Shaping a nanobody against an archaeal rhodanese-like protein

The binder covers a patch of helices and loops where exposed hydrophobic side chains lie among acidic and basic ones. The target is a rhodanese-like domain-containing protein from a Candidatus Woesearchaeota archaeon. All structures and binding effects here are computed estimates, not measurements.

Target sequence: MITKINVQEAKDLILKNKSKSDFVILDVRTMEEYNEEHIPSALNIDIRRDDFDEEIAKLNRKKTYLVHCHSGQRSSRAVELMEEWGFTKLYNVVGLLFGH

Starting nanobody: QVQLQESGGGLVQAGGSLRLSCAASGRTFGFKTYAWFRQTPGKEREFVAAIVGIGDVLLYADSVKGRLTISRGNAKNTVSLQMNVLKPDDTAVYYCAAFDYQGYNFKYYWGQGTQVTVSS

The two are predicted to dock like this:
């Protein structure tokens, strides 16, 4: 199940779940974007890399994932793939998370 | 044009085995990622197994883990699903899928499906 959320909802969920090991923030932007600024503790898997599917396949599908990029376009594609492969607890962040 | 063709389906008694095969055509180098899905009437399509990327990372649904095995076939651009210790609950149409990754755009190509029926 994919739940589309806005930036404020994403911030609230991150705060509520910050100490839970079964909640993962997944940043699908480039490593360069991630290194410039990112949500603390976010896992970075760049959707544009040739090994994106391989790296997604290594994740624990039973966990909850909050998936984001810059504005939502890349993260929307990522959650589609993840849902097809049996990920069931997905939040797709749509909006400018970093406010630039 | 990419085409996927499943084979190996049929009727089998509970506890038995089947081997499904899928051949991909219409792509010079084939695909790095293949998956199997299944669907029973009135239910949504269910993920079964995938073999992912150059590293052959294996992924299985919990319901089939230990009983079903995905592997690349002997023939080029093929994938197989070895199905052991089959149960009536495994009765479904099984679909082969191949994943085409081009930047951040992906597309699954789907086969026509092959029926597997497990009788008690």

Numbering runs sequentially along each chain, not by an antibody scheme. Initially, binder loop CDR2 lies against target E54, A57 and W85, while CDR3 reaches target I47, R77 and L81. Each trial edits the parent, the best binder so far.

Problem 1. What does Y101K in CDR3 do?

Solution. It is predicted to improve binding and is carried forward. Tyrosine hydrogen-bonds to the backbone of target I47; lysine also reaches the backbone of R48 and R49, still touching F52. Its flexible, charged tip probably suits this loop's carbonyls.

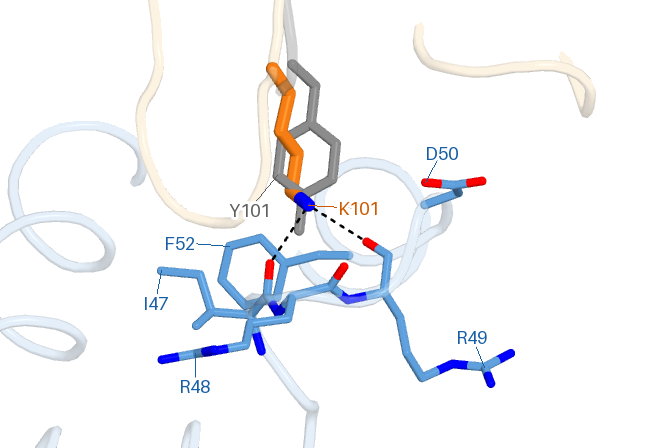
Y101K beside target I47, R48, R49 and F52, with the old side chain gray, the new one orange and target residues blue. Dashes in these pictures mark polar contacts in a single prediction; a bond that most other predictions lack is treated as absent in the text.

Problem 2. How does I54V in CDR2 fare?

Solution. It scores level with the parent, which stays. Either side chain only grazes target E54, so the missing carbon seems unimportant.

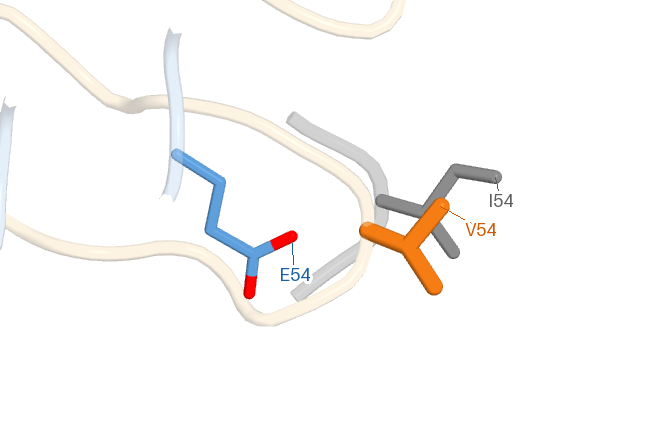
I54V beside target E54.

Problem 3. What follows from D56N in CDR2 with Y104R and F106Y in CDR3?

Solution. The variant scores below the parent. Binder Y104 lies against target I47, R48, R74 and R77 and hydrogen-bonds to Q73; arginine keeps the I47 contact but sits near R48 and R74, which may repel it. Binder Y106 bonds to the backbone of target L81 but loses phenylalanine's contacts with I47, F52 and R77. Binder position 56 makes no lasting contact either way.

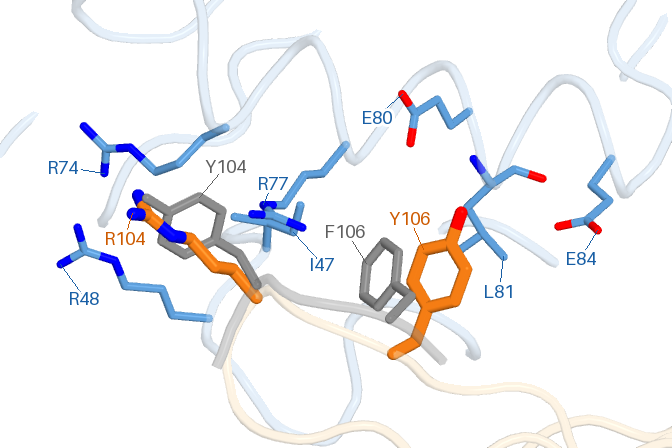
Y104R and F106Y among target I47, R48, R74, R77 and L81.

Problem 4. What about L59F in CDR2?

Solution. This edit is predicted to impair binding. Both residues rest on target A57, R61 and W85, so local contacts do not explain it, though binder N105 loses its hydrogen bond to target R77.

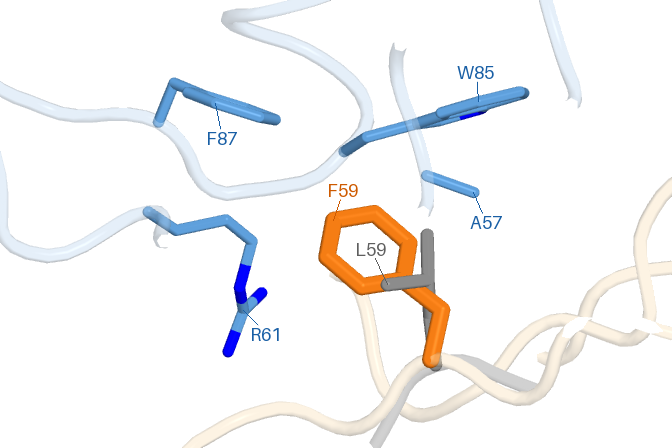
L59F beside target A57, R61 and W85.

Problem 5. Does G55S in CDR2 matter?

Solution. Predicted binding is essentially unchanged, and the parent stays. The hydrogen bond to target E54 comes from the backbone, which serine also supplies. Binder I54 adds another, without evident benefit.

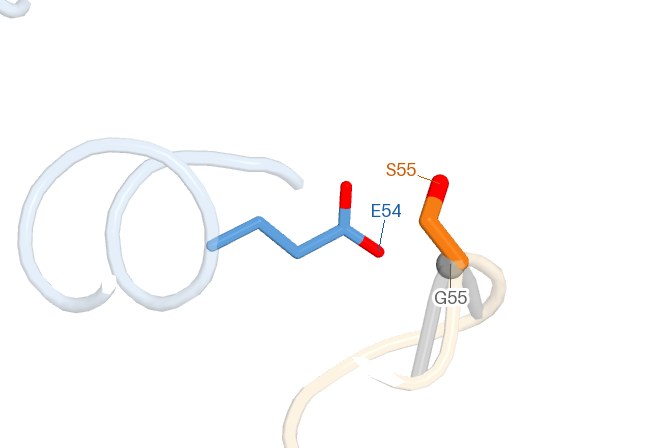
G55S beside target E54.

Problem 6. How do G53S and L59N, both in CDR2, fare together?

Solution. They score far below the parent. Binder G53 skims target D53 and E54, and L59 covers target A57, R61 and W85. The variant cannot be placed reliably, so crowding and lost hydrophobic cover are only guesses.

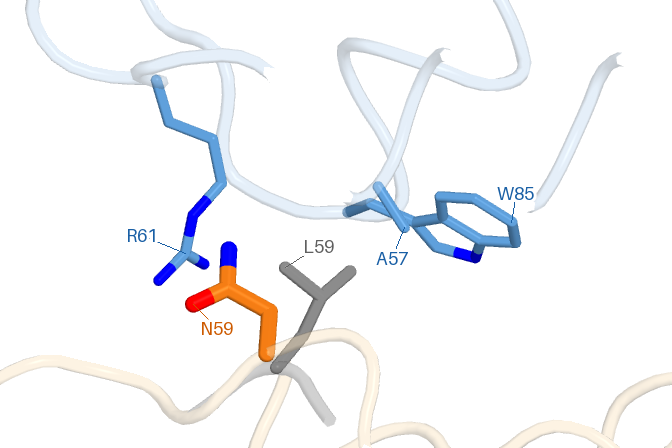
L59N, laid onto the parent's pose, beside target A57, R61 and W85.

Problem 7. What if those positions take G53V and L59M?

Solution. The pair is predicted to impair binding greatly, and its placement is too uncertain to read contacts. Methionine keeps leucine's hydrophobic character, which casts suspicion on replacing glycine, but neither edit is isolated.

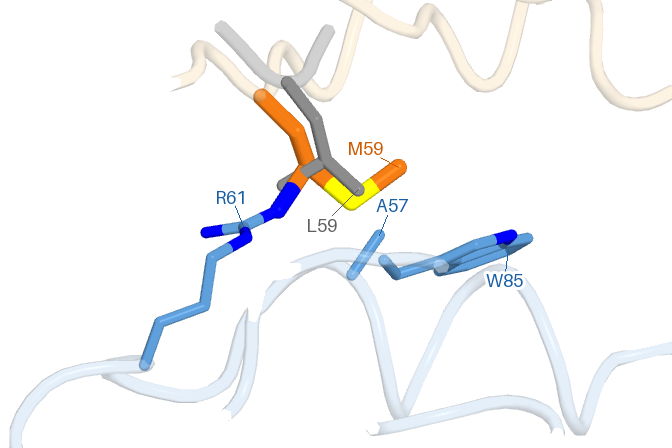
L59M beside target A57, R61 and W85.

Problem 8. What happens when I54V in CDR2 joins F99Y in CDR3?

Solution. The pair scores above the parent, and both are kept. I54V was neutral alone and still just brushes target E54, so F99Y is the likely cause. The ring keeps target L81 and trades D53 for W85, plausibly a better neighbor for an aromatic group.

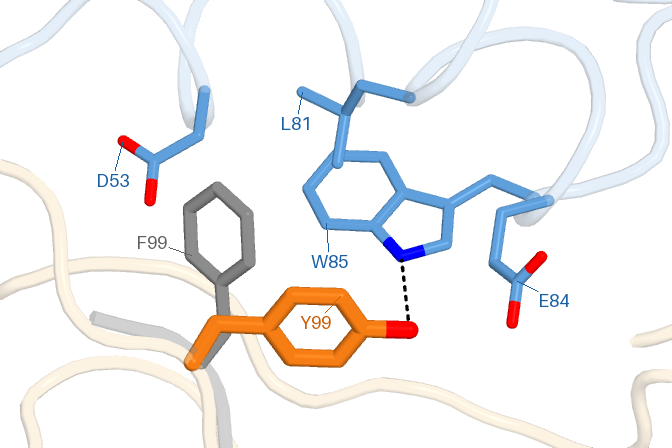
F99Y among target D53, L81, E84 and W85.

Problem 9. What comes of G55L in CDR2 with G103I and F106Y in CDR3?

Solution. The variant roughly ties with the parent and is not kept. Binder L55 adds packing against target E54, while I103, like glycine, hardly meets the target. Binder Y106 exchanges target F52 for packing and a backbone hydrogen bond at D53. Binder K101 loses its bonds to target R48 and R49, perhaps offsetting any gain.

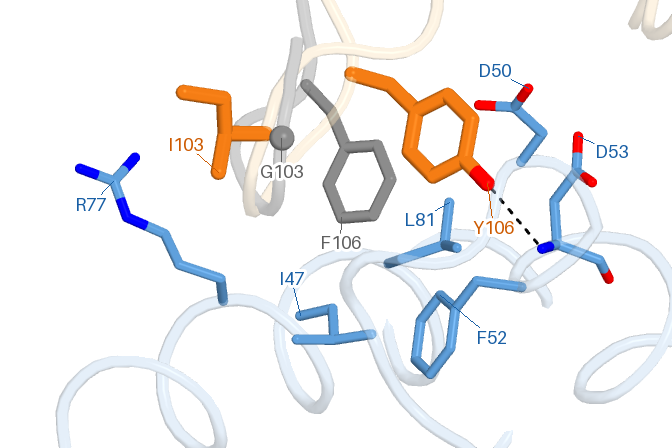
F106Y and G103I among target I47, F52, D53 and L81.

Problem 10. How does F29S in CDR1 fare with Q102V and Y108R in CDR3?

Solution. Together they are predicted to improve binding greatly, giving a new parent. Binder Y108 only grazes target L81, whereas arginine lies along target E84 and forms a salt bridge. That pairing is a plausible cause, since binder positions 29 and 102 make no stable contact before or after, but no edit is tested alone.

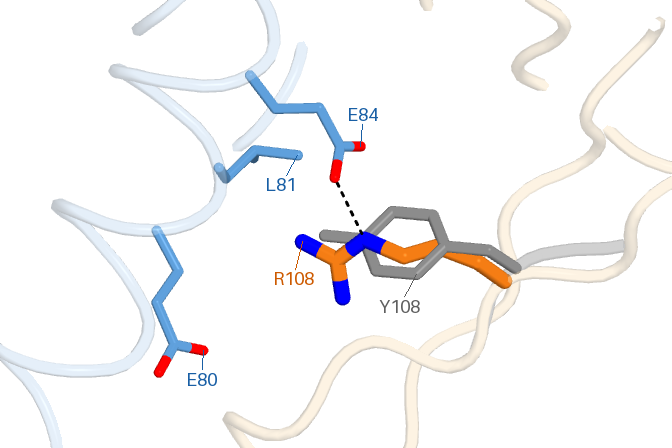
Y108R beside target E80, L81 and E84.

Problem 11. What does G103D in CDR3 do?

Solution. It scores about the same, so the parent stays. Glycine scarcely reaches target R48, while aspartate forms a salt bridge with it. The cost of taking water from the charges may cancel their attraction.

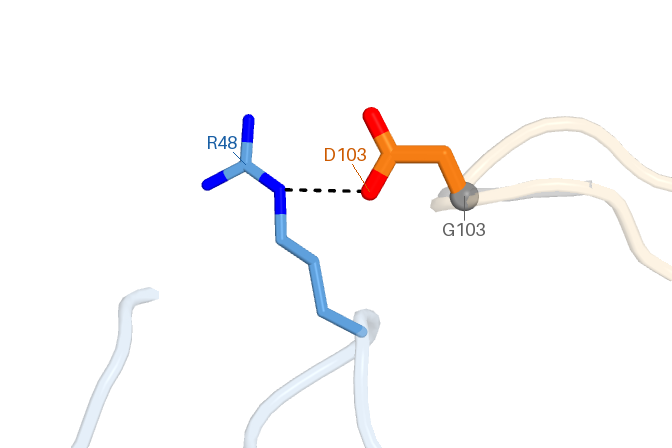
G103D beside target R48.

Problem 12. What is the effect of T33Y in CDR1?

Solution. It scores far below the parent. Threonine hydrogen-bonds to target D53 and touches W85. Tyrosine bonds to target W85 instead of D53, and binder Y99 loses its own bond to W85. The ring is probably too large here.

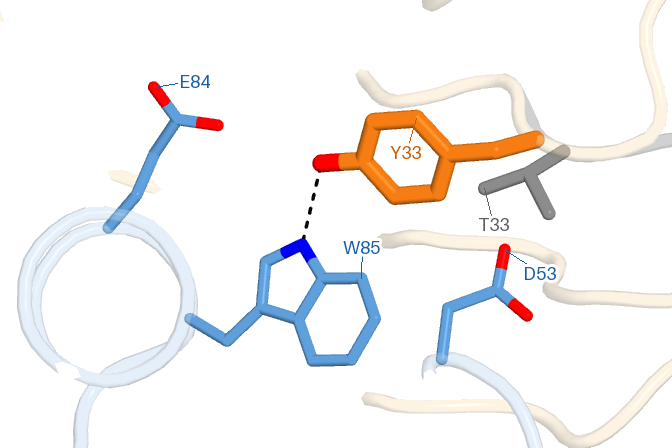
T33Y among target D53, E84 and W85.

Problem 13. How do Y104F and F106Y in CDR3 compare with the parent?

Solution. Predicted binding holds steady, and neither is kept. Binder F104 retains tyrosine's packing without the hydrogen bond to target Q73, suggesting that bond is dispensable. Binder Y106 leaves target I47 and bonds to the backbone of D53.

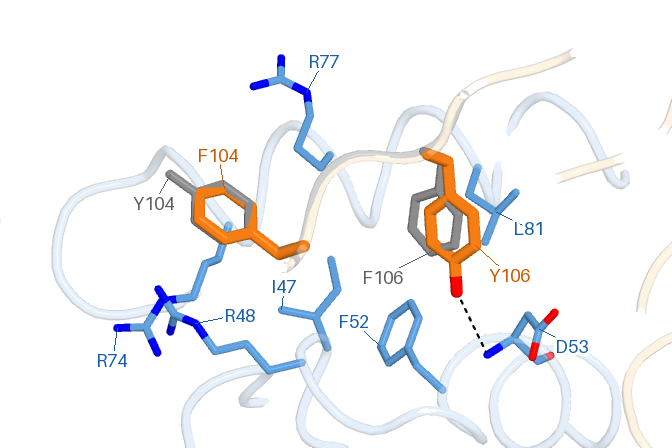
Y104F and F106Y among target I47, D53, R74, R77 and L81.

Problem 14. What about G53V in CDR2 with Y104W in CDR3?

Solution. This pair is predicted to impair binding severely. Tryptophan keeps most of tyrosine's contacts, except target Q73. Valine finds no steady partner, while binder V52 loses target A57 and W85, and binder G55 its bond to target E54. The added bulk may displace CDR2.

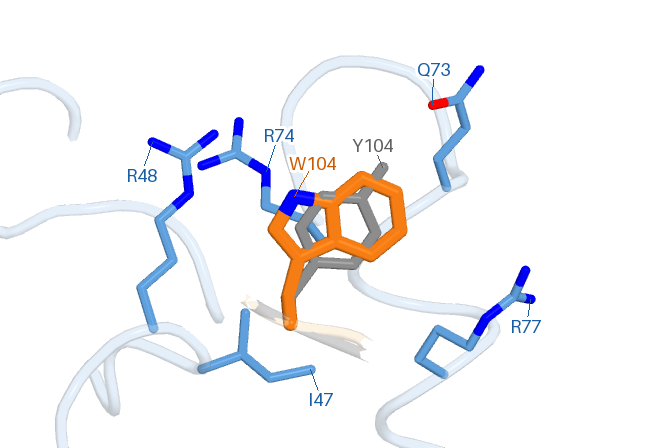
Y104W among target I47, R48, Q73, R74 and R77.

Problem 15. What follows from T33H in CDR1 and G53E in CDR2?

Solution. The result scores far below the parent. Histidine preserves threonine's contacts with target D53 and W85, while glutamate brings negative charge near target E54. Binder V52 again loses target A57, and binder G55 its hydrogen bond, suggesting that CDR2 needs G53, though histidine may contribute.

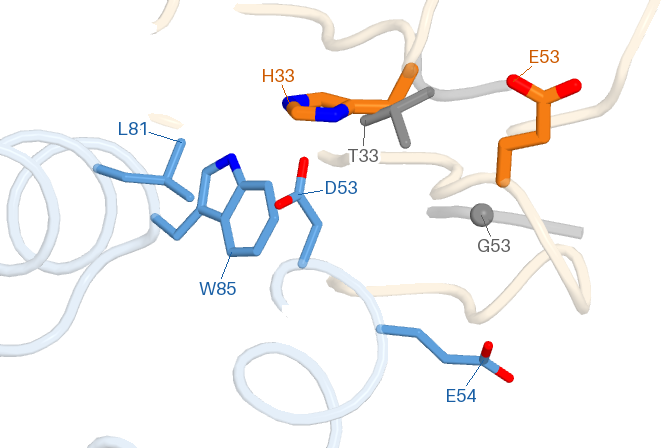
T33H and G53E among target D53, E54, L81 and W85.

Problem 16. What do V54I in CDR2 and K101Y and R108Y in CDR3 do together?

Solution. These reversions are predicted to impair binding greatly. Binder Y101 loses the backbone bonds to target R48 and R49. At target E84, binder Y108 offers a hydrogen bond in place of a salt bridge, and binder Y99 loses contact. Position 54 of the binder remains peripheral, so losing the basic side chains probably matters most.

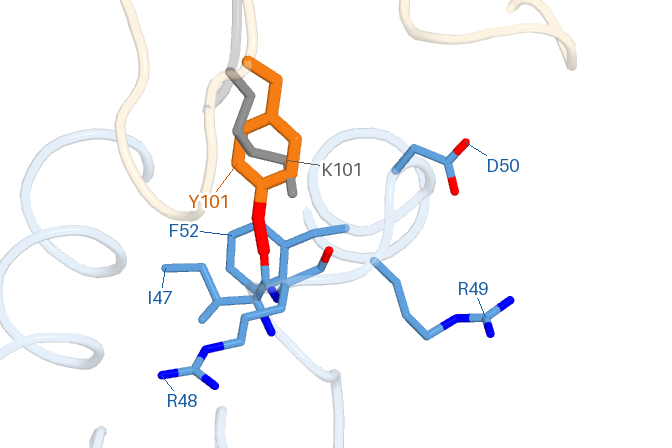
K101Y beside target I47, R48, R49 and D50.

Problem 17. How does Y104V in CDR3 fare?

Solution. It scores on a par with the parent, which stays. Valine keeps target I47 and R74 but gives up R48, Q73 and R77, so the ring's broad contact apparently adds little.

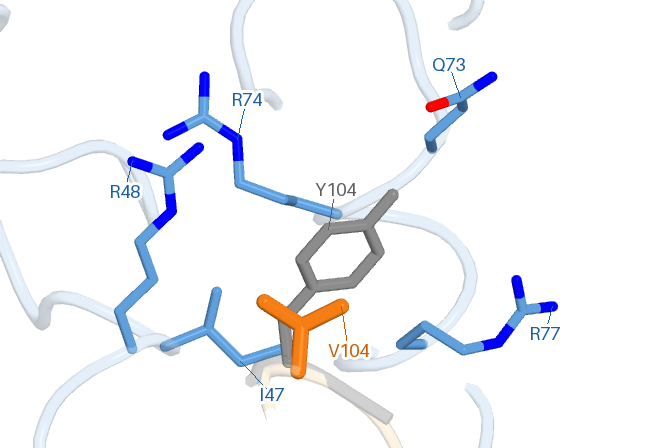
Y104V among target I47, R48, Q73, R74 and R77.

Problem 18. What comes of Y99H, K101Q and Y104W, all in CDR3?

Solution. They score below the parent. Binder H99 gains a hydrogen bond to target D53 but loses those to E84 and W85, and its L81 contact. Binder Q101 misses the backbone of target R48, and W104 keeps its packing without the bond to target Q73. Any of these losses could contribute.

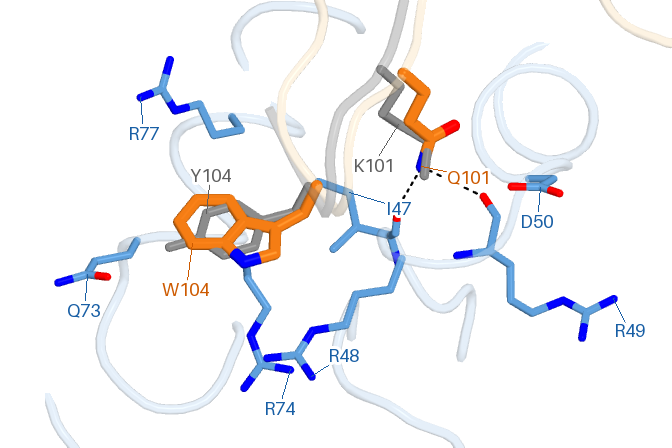
Y104W and K101Q among target I47, R48, R49, Q73 and R74.

The best design comes from trial 10 and scores far above the start, with a confidently predicted interface. It carries F29S, I54V, F99Y, Y101K, Q102V and Y108R.

Final nanobody: QVQLQESGGGLVQAGGSLRLSCAASGRTSGFKTYAWFRQTPGKEREFVAAIVGVGDVLLYADSVKGRLTISRGNAKNTVSLQMNVLKPDDTAVYYCAAYDKVGYNFKRYWGQGTQVTVSS

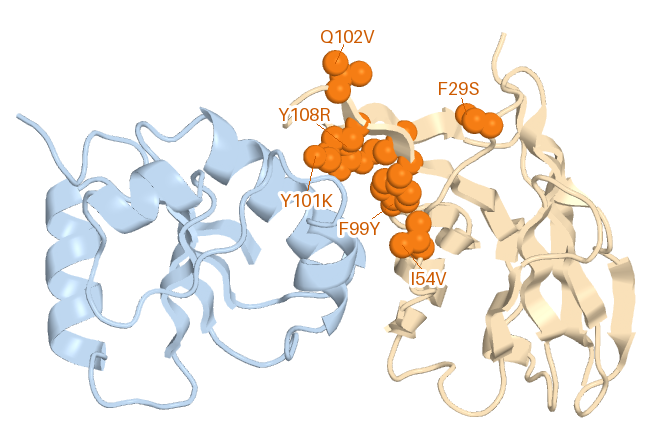
The final complex, with the target pale blue, the binder pale orange and side chains that differ from the start as orange spheres.

The predictions favor a binder that covers target L81 and W85 and meets the polar groups around them. In CDR3, that means tyrosine at 99 against target L81, E84 and W85, lysine at 101 for the backbone of target I47 to R49, and probably arginine at 108 for target E84. Binder position 104 accepts tyrosine, phenylalanine or valine, and 106 either phenylalanine or tyrosine.

Elsewhere in the binder, they favor small, polar threonine at 33 for target D53, leucine at 59 against target A57 and W85, and glycine at 53, although that glycine is only ever replaced alongside other edits. They argue against bulky rings at binder positions 33 and 59 and, less certainly, against positive charge at 104 beside the target's arginines.